Researcher: The target is kinesin-like protein KIF16B: MPSLALNTEDIEEPVVVVIPSFTLRGYGTDTHHEFEVKIRVLEEETWSVFRRYRRFREMHEHLKKKYPEVAALQFPPKKWFGNRTEKVVKERQNQLQEYVQNVLRVCRKNPDCPLHPNKSKYLSKQTLFEFSLFFKKGVFESSKHGTG

The starting minibinder is: QSLAEIESLNAEQLEDKVDNYGNIIYELVQKYIENKKTGSGSDEELEKIIEEIKENIKILIKYMPQLYIVKQ

The predicted pose of the binder on its target:
Amino acid sequence: MPSLALNTEDIEEPVVVVIPSFTLRGYGTDTHHEFEVKIRVLEEETWSVFRRYRRFREMHEHLKKKYPEVAALQFPPKKWFGNRTEKVVKERQNQLQEYVQNVLRVCRKNPDCPLHPNKSKYLSKQTLFEFSLFFKKGVFESSKHGTG
Amino acid sequence: QSLAEIESLNAEQLEDKVDNYGNIIYELVQKYIENKKTGSGSDEELEKIIEEIKENIKILIKYMPQLYIVKQ
Repeated sequence: MPSLALNTEDIEEPVVVVIPSFTLRGYGTDTHHEFEVKIRVLEEETWSVFRRYRRFREMHEHLKKKYPEVAALQFPPKKWFGNRTEKVVKERQNQLQEYVQNVLRVCRKNPDCPLHPNKSKYLSKQTLFEFSLFFKKGVFESSKHGTG
Repeated sequence: QSLAEIESLNAEQLEDKVDNYGNIIYELVQKYIENKKTGSGSDEELEKIIEEIKENIKILIKYMPQLYIVKQ
């Protein structure tokens, strides 16, 4: 194969992310949904983190500052009313899954990203955590009555 | 919901309060609409729903200005 074919942007996605479920957390007026974010890097064993909508939005805003191409990605907007309805939560589940898959794909093409093929010979969990702590278990887990 | 308590909250806590009261109001409005549409519920029950909506709006409008302040 010519070397030009090896340099194409057809690099397969070695990080697989799905959002298979969500659950309601908290008490009284302080409740929110958390989405299960299930992750696999290459052939390693999968793990899950549980993240509310705000954590996705914070990751998006942070990554937008680092990687200008992230600004063009569709991100589900903040909704002030009715965001607990099953319809809205299911729409968010799908939209957030697509977003995470897209942001990983787009950022991996940026030479400054830890996930870029030229930055790491072996993509790993640690490489993904360097990209964003959003994916790391134990982060954002501090609450008396639930996760935040 | 004293002013001092509201002013002690950080941006995440304020956003949570606004989200939670917004959803409470939404559910009460849906309850009112459904009862009105189906003819269920007495006039007294419908009036109680309206009063609950009003009370929750009063709380929400205390949090919203503070959220704007801390986010600038």

Modeller: All structures and changes in binding here are computed predictions, unconfirmed by measurement.

Researcher: Does E to K at position 12 of the binder give stronger predicted binding than the starting design?

Modeller: No, predicted binding weakens greatly. Binder E12 forms a salt bridge with target R55 and lies against R54, whereas the variant has no reliable placement. Lysine probably meets repulsion from those arginines.

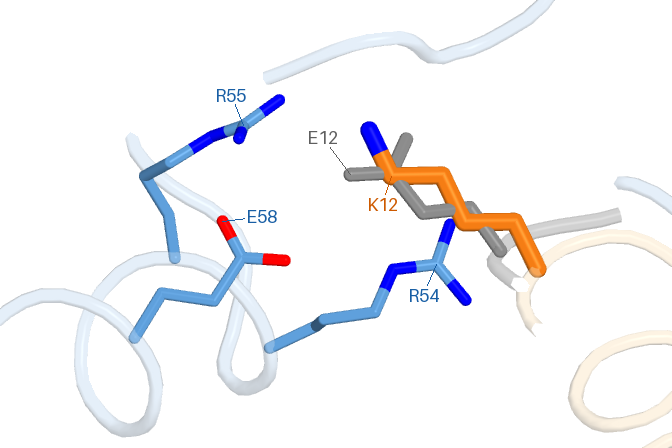
E to K at position 12, with the old side chain gray, the new one orange, and target R54, R55 and E58 blue. Only one of the repeated predictions is pictured each time, with dashes for its possible hydrogen bonds; the discussion ignores those that don't recur across predictions.

Researcher: Do E to Y at position 15 and G to I at position 22 tend to improve or spoil binding?

Modeller: They spoil predicted binding badly, leaving no trustworthy complex. Binder E15 pairs with target R54, R57 and K78, while binder G22 grazes target W80 and F81. Lost charge, added bulk or both could be responsible.

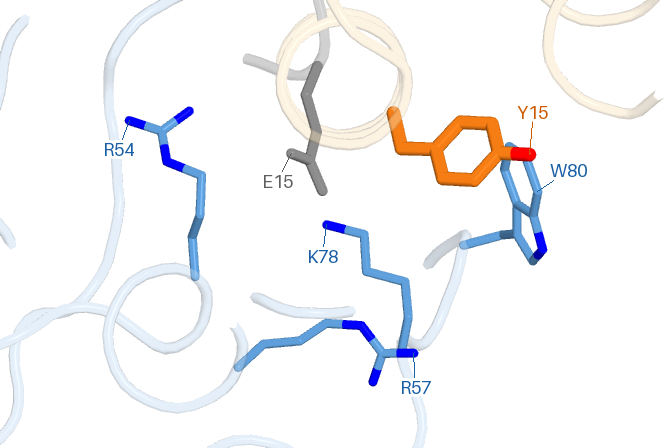
E to Y at position 15, with target R54, R57, K78 and W80.

Researcher: In the model, do K to D at position 17 and E to I at position 27 tighten or loosen the complex?

Modeller: They loosen it. The old residues brush target D30 and T85 respectively, and neither replacement keeps a steady contact. Binder N23 also loses hydrogen bonds to target G82 and N83. An aspartate near target D30 may be repelled, though its effect is not isolated.

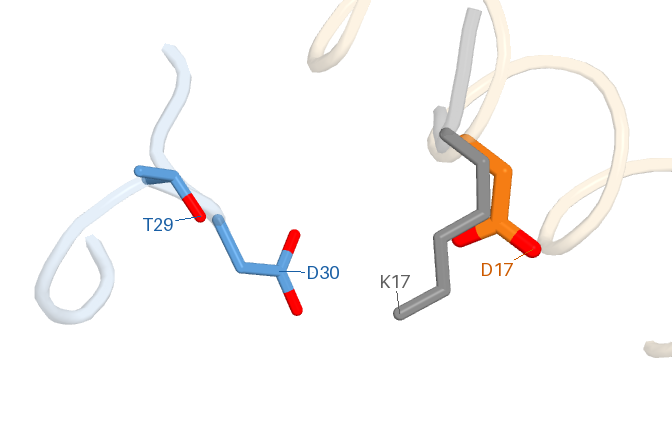
K to D at position 17, with target T29 and D30.

Researcher: Would N to T at position 20 help or hurt the interaction?

Modeller: Neither, really, in the prediction, so the starting design remains the running best. Threonine still rests against target T29 but gives up asparagine's hydrogen bonds to the T29 backbone, D30 and R84. The contacts do not explain why that costs so little.

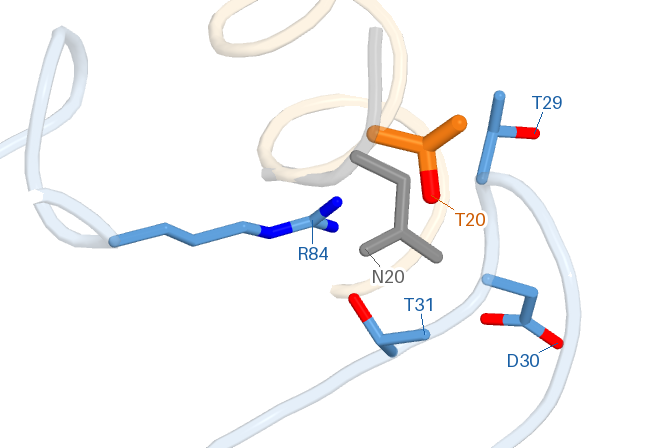
N to T at position 20, with target T29, D30, T31 and R84.

Researcher: Do Y to F at position 26 and L to K at position 67 bring stronger binding than the running best?

Modeller: No, predicted binding weakens. Phenylalanine keeps tyrosine's contacts with target F81, G82 and T85, but lysine loses leucine's contact with target W80, and binder L60 leaves target F81. The loss of nonpolar packing is the likelier cause.

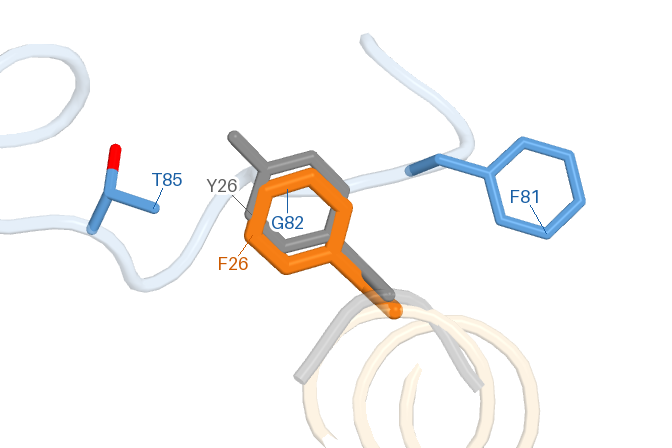
Y to F at position 26, with target F81, G82 and T85.

Researcher: Do E to L at position 12 and N to Q at position 20 improve or spoil binding?

Modeller: They are predicted to spoil it severely, and no dependable arrangement emerges. Leucine cannot replace the salt bridge from binder E12 to target R55, and the longer glutamine may fit poorly beside target T29 and D30. Since position 20 tolerates threonine, I suspect the lost charge more.

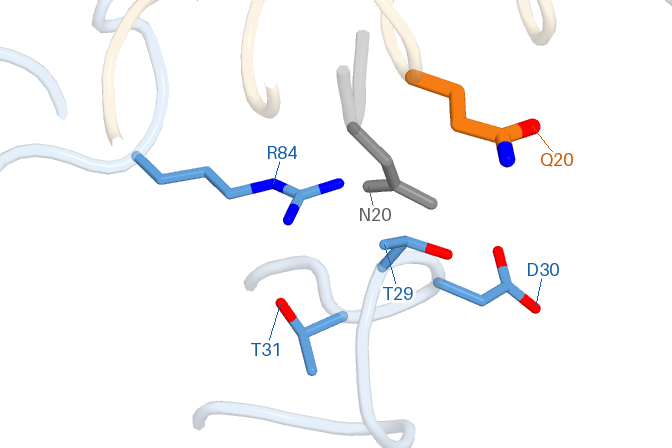
N to Q at position 20, with target T29, D30, T31 and R84.

Researcher: Do E to W at position 12 and N to Y at position 23 tighten or loosen the modelled complex?

Modeller: They loosen it greatly, leaving the binder's placement uncertain. Large rings replace both the acid beside target R55 and the amide that hydrogen-bonds to the target backbone from G82 to R84. Either loss could matter.

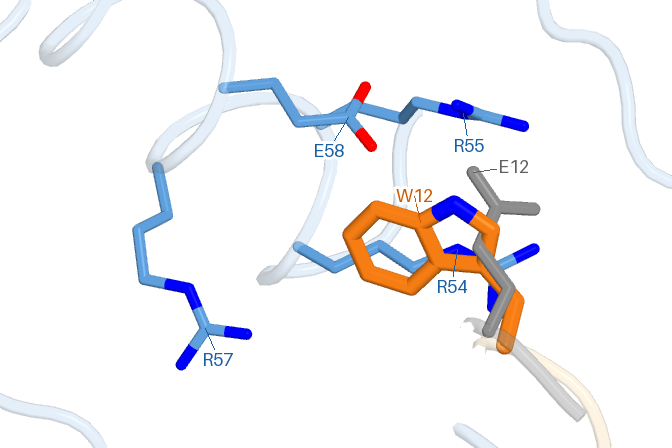
E to W at position 12, with target R54, R55, R57 and E58.

Researcher: Would E to D at position 12 with L to F at position 60 help or hurt?

Modeller: It is predicted to help, and this variant becomes the running best. Binder D12 keeps the salt bridge to target R55 and adds one to R54, which also pairs with binder D19. Binder F60 sits against target F81 as leucine does, now joined by binder I25. Better charge pairing and aromatic packing may both contribute.

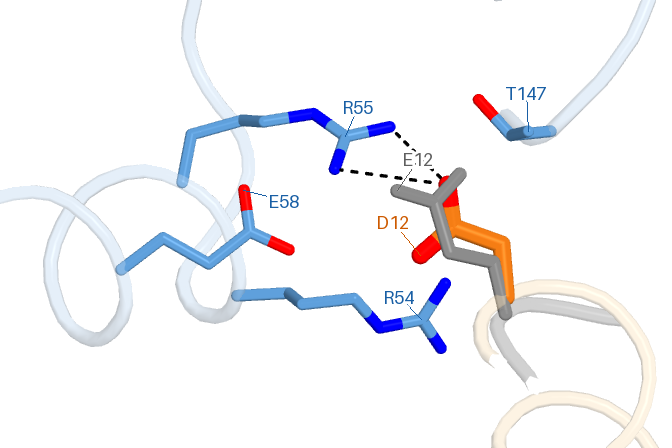
E to D at position 12, with target R54, R55, E58 and T147.

Researcher: Do E to Q at position 15 and D to W at position 16 strengthen binding over the new running best?

Modeller: No, predicted binding falls sharply, with no credible docking. Binder E15 pairs with target R54, R57 and K78, and binder D16 with target R52 and R54. Neutralizing both probably leaves this basic patch short of partners.

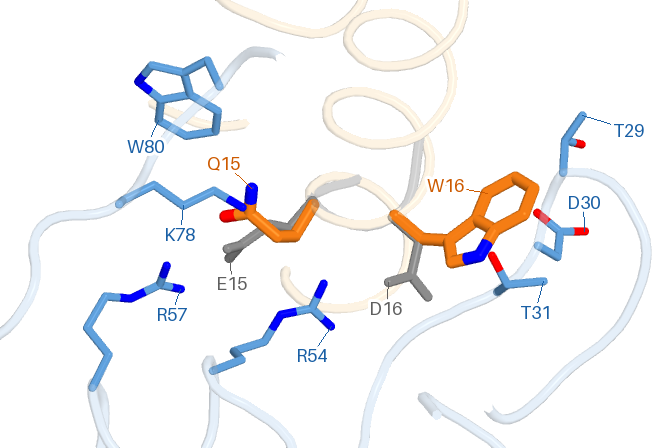
E to Q at position 15 and D to W at position 16, laid onto the earlier design's pose, with target residues including R54, R57, K78 and W80.

Researcher: Do I to M at position 25 and K to L at position 71 tend to improve or spoil binding?

Modeller: They spoil it in the prediction. Methionine keeps isoleucine's contact with target F81. Leucine removes a positive charge near target R57 but only skims R54 and E58. Meanwhile, target R54 loses its backbone hydrogen bond with binder D12 and its salt bridge with binder D19, which may outweigh any relief from repulsion.

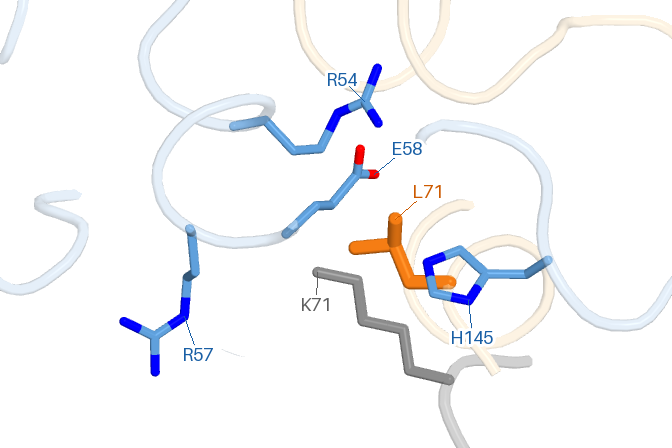
K to L at position 71, with target R54, R57, E58 and H145.

Researcher: In the model, does N to F at position 20 tighten or loosen the complex?

Modeller: It loosens it. The ring lies against target G28 and T29, replacing hydrogen bonds to T29, D30 and R84. Threonine loses those bonds harmlessly, so bulk may be the problem: binder D19 also parts from target R54, and binder I25 from target F81.

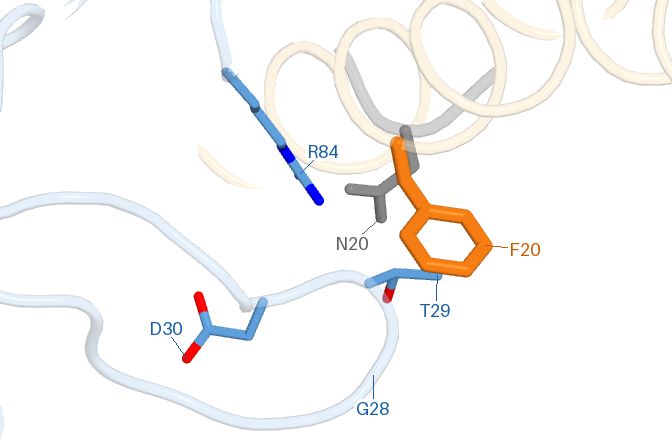
N to F at position 20, with target G28, T29, D30 and R84.

Researcher: Would E to I at position 15 help or hurt the interaction?

Modeller: It is predicted to hurt a great deal, and the binder finds no convincing position. Isoleucine cannot make glutamate's salt bridges to target R54, R57 and K78. As a lone mutation, it points to binder E15 as an anchor.

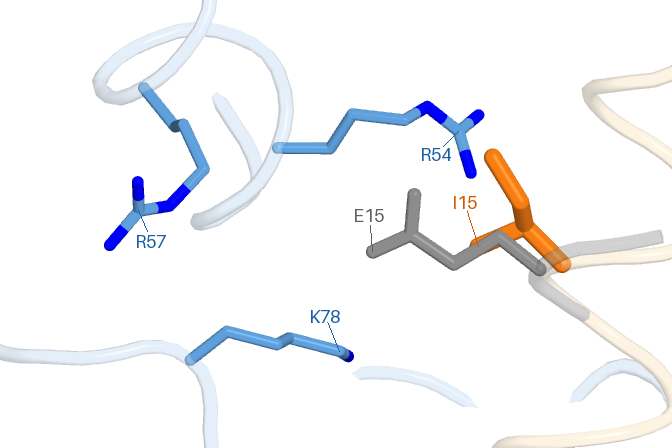
E to I at position 15, with target R54, R57 and K78.

Researcher: Do G to I at position 22 and N to Q at position 23 bring stronger binding?

Modeller: No, predicted binding is far weaker, without a reliable complex to inspect. Binder G22 lies close to target W80 and F81, and binder N23 hydrogen-bonds to target N83. Enlarging both may crowd that target loop.

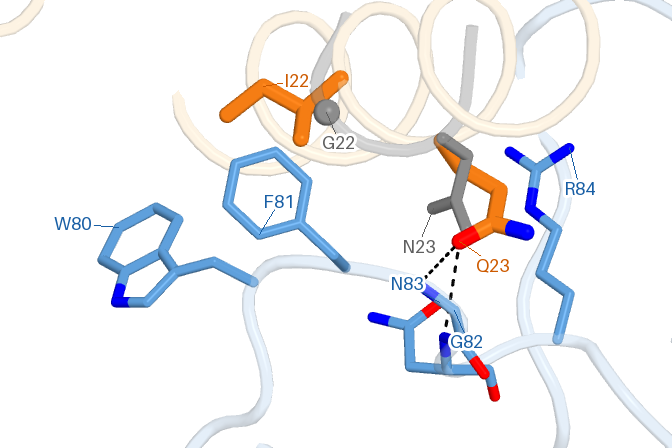
G to I at position 22 and N to Q at position 23, with target W80, F81, G82, N83 and R84.

Researcher: Does V to A at position 18 tend to improve or spoil binding?

Modeller: It improves predicted binding and is carried forward. Alanine touches target W80 as valine does, and binder E15, D19 and F60 now meet that ring too, although binder N23 loses a hydrogen bond to the backbone of target N83. The smaller side chain seems to let the tryptophan settle closer.

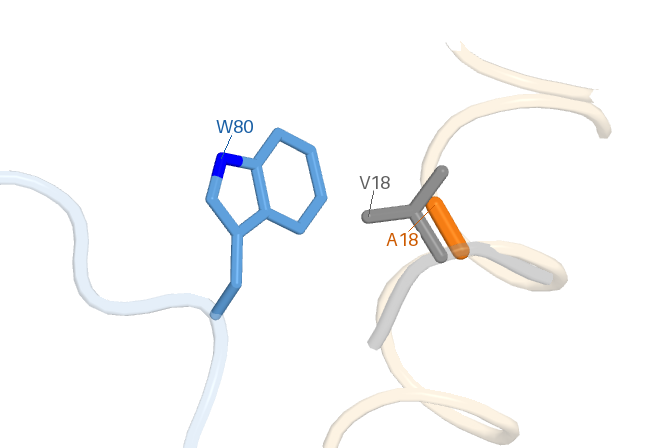
V to A at position 18, with target W80.

Researcher: Do D to R at position 12 and N to Q at position 23 tighten or loosen the modelled complex?

Modeller: They loosen it greatly. Arginine pairs with target E58, but puts positive charge beside R54 and R55, where aspartate forms salt bridges. Glutamine trades a hydrogen bond with target N83 for one with the R84 backbone. Repulsion would fit the earlier lysine result, though glutamine may share the blame.

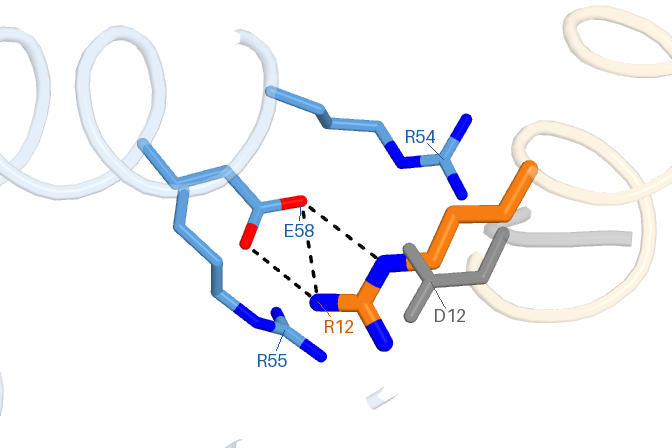
D to R at position 12, with target R54, R55 and E58.

Researcher: Would D to N at position 19 with L to Y at position 67 help or hurt?

Modeller: It helps in the prediction, giving a new running best. Binder N19 exchanges salt bridges to target R54 and K78 and a hydrogen bond to N83 for a hydrogen bond to K78. Both mutated positions still touch target W80, and binder N23 regains hydrogen bonds to the target backbone at G82 and N83. Those bonds or tyrosine's broader ring may offset the lost charge.

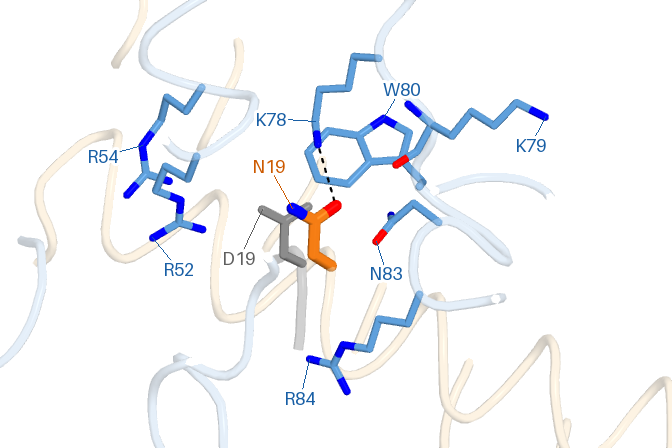
D to N at position 19, with target residues including R54, K78, W80 and N83.

Researcher: Do L to E at position 3 and N to E at position 19 bring stronger binding than the running best?

Modeller: Yes, stronger binding is predicted, and both are kept. Binder E19 turns the hydrogen bond with target K78 into a salt bridge, stays against W80 and hydrogen-bonds to N83. Position 3, in the binder's first helix, has no lasting target contact before or after, so position 19 is the likelier contributor, though they are not separated.

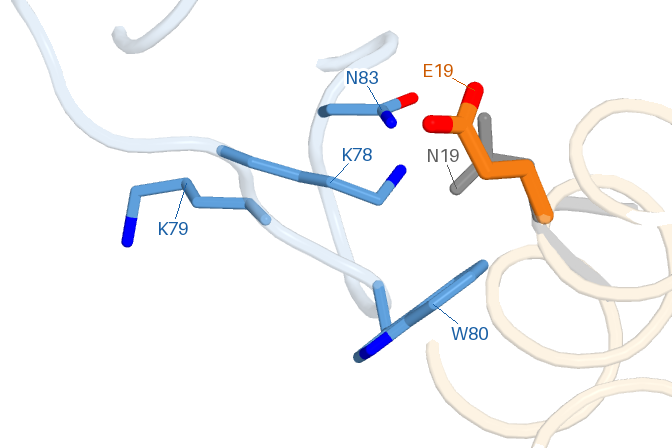
N to E at position 19, with target K78, K79, W80 and N83.

Researcher: Do E to N at position 19 and G to Q at position 22 improve or spoil binding?

Modeller: They spoil predicted binding badly. Binder N19 is left with just a hydrogen bond to target K78. Glutamine presses against target W80 and F81, which glycine hardly reaches, and bonds to the F81 backbone. Yet binder E15 loses target W80, and binder N23 loses its bonds to the target backbone. Since asparagine at 19 serves in an earlier running best, crowding at 22 is plausible.

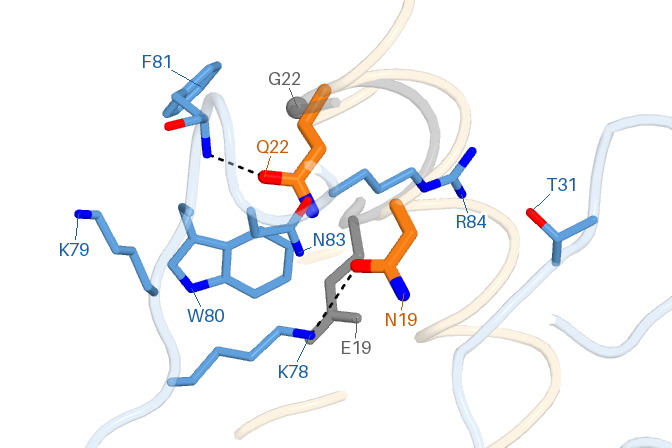
E to N at position 19 and G to Q at position 22, with target residues including K78, W80, F81 and N83.

Researcher: In the model, do N to Y at position 23 and M to W at position 64 tighten or loosen the complex?

Modeller: They loosen it. Tyrosine rests against target T29 and R84 but lacks asparagine's hydrogen bonds to G82 and N83. Tryptophan keeps methionine's contact with target W80. Binder D12 also loses its salt bridge to target R55, so the cost probably lies in lost polar contacts.

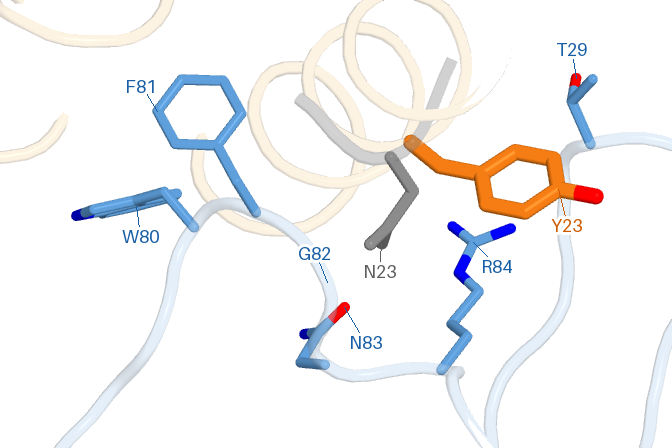
N to Y at position 23, with target residues including T29, G82, N83 and R84.

Researcher: Which design is best overall?

Modeller: The one carrying L to E at position 3, E to D at 12, V to A at 18, D to E at 19, L to F at 60 and L to Y at 67. Its predicted binding is far better than the start's, and its interface is modelled with confidence. Its sequence is: QSEAEIESLNADQLEDKAENYGNIIYELVQKYIENKKTGSGSDEELEKIIEEIKENIKIFIKYMPQYYIVKQ

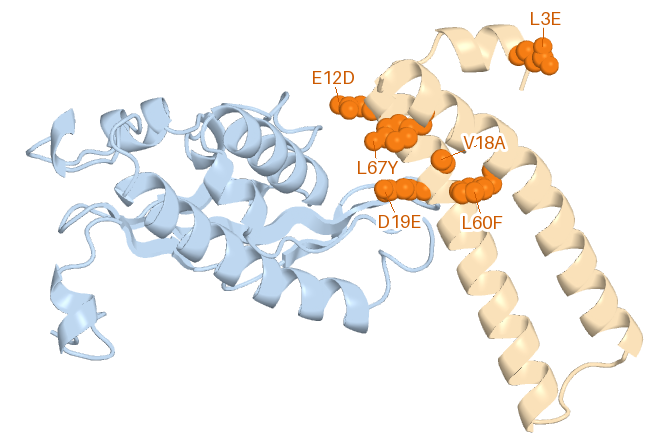
The final complex, with the target pale blue, the binder pale orange and side chains that differ from the start as orange spheres.

Researcher: What does this target want from a binder?

Modeller: The predictions favor an acidic face on the binder's second helix, with D12, E15, D16 and E19 meeting target R52, R54, R55, R57 and K78. Single mutations support this most directly at 12 and 15, while 19 can also take asparagine.

Around target W80 and F81, they favor a small alanine at binder position 18 and nonpolar or aromatic packing from binder Y26, F60, M64, Y67 and Y68, although the gains at 60 and 67 come only in paired mutations. Beside the target's loops, they favor glycine at 22, a hydrogen-bonding asparagine at 23, and a compact asparagine or threonine at 20.

They disfavor positive charge at 12, loss of the acid at 15 and a bulky ring at 20. Less certainly, because the evidence comes from pairs, they also disfavor larger side chains at 22 or 23 and lysine at 67.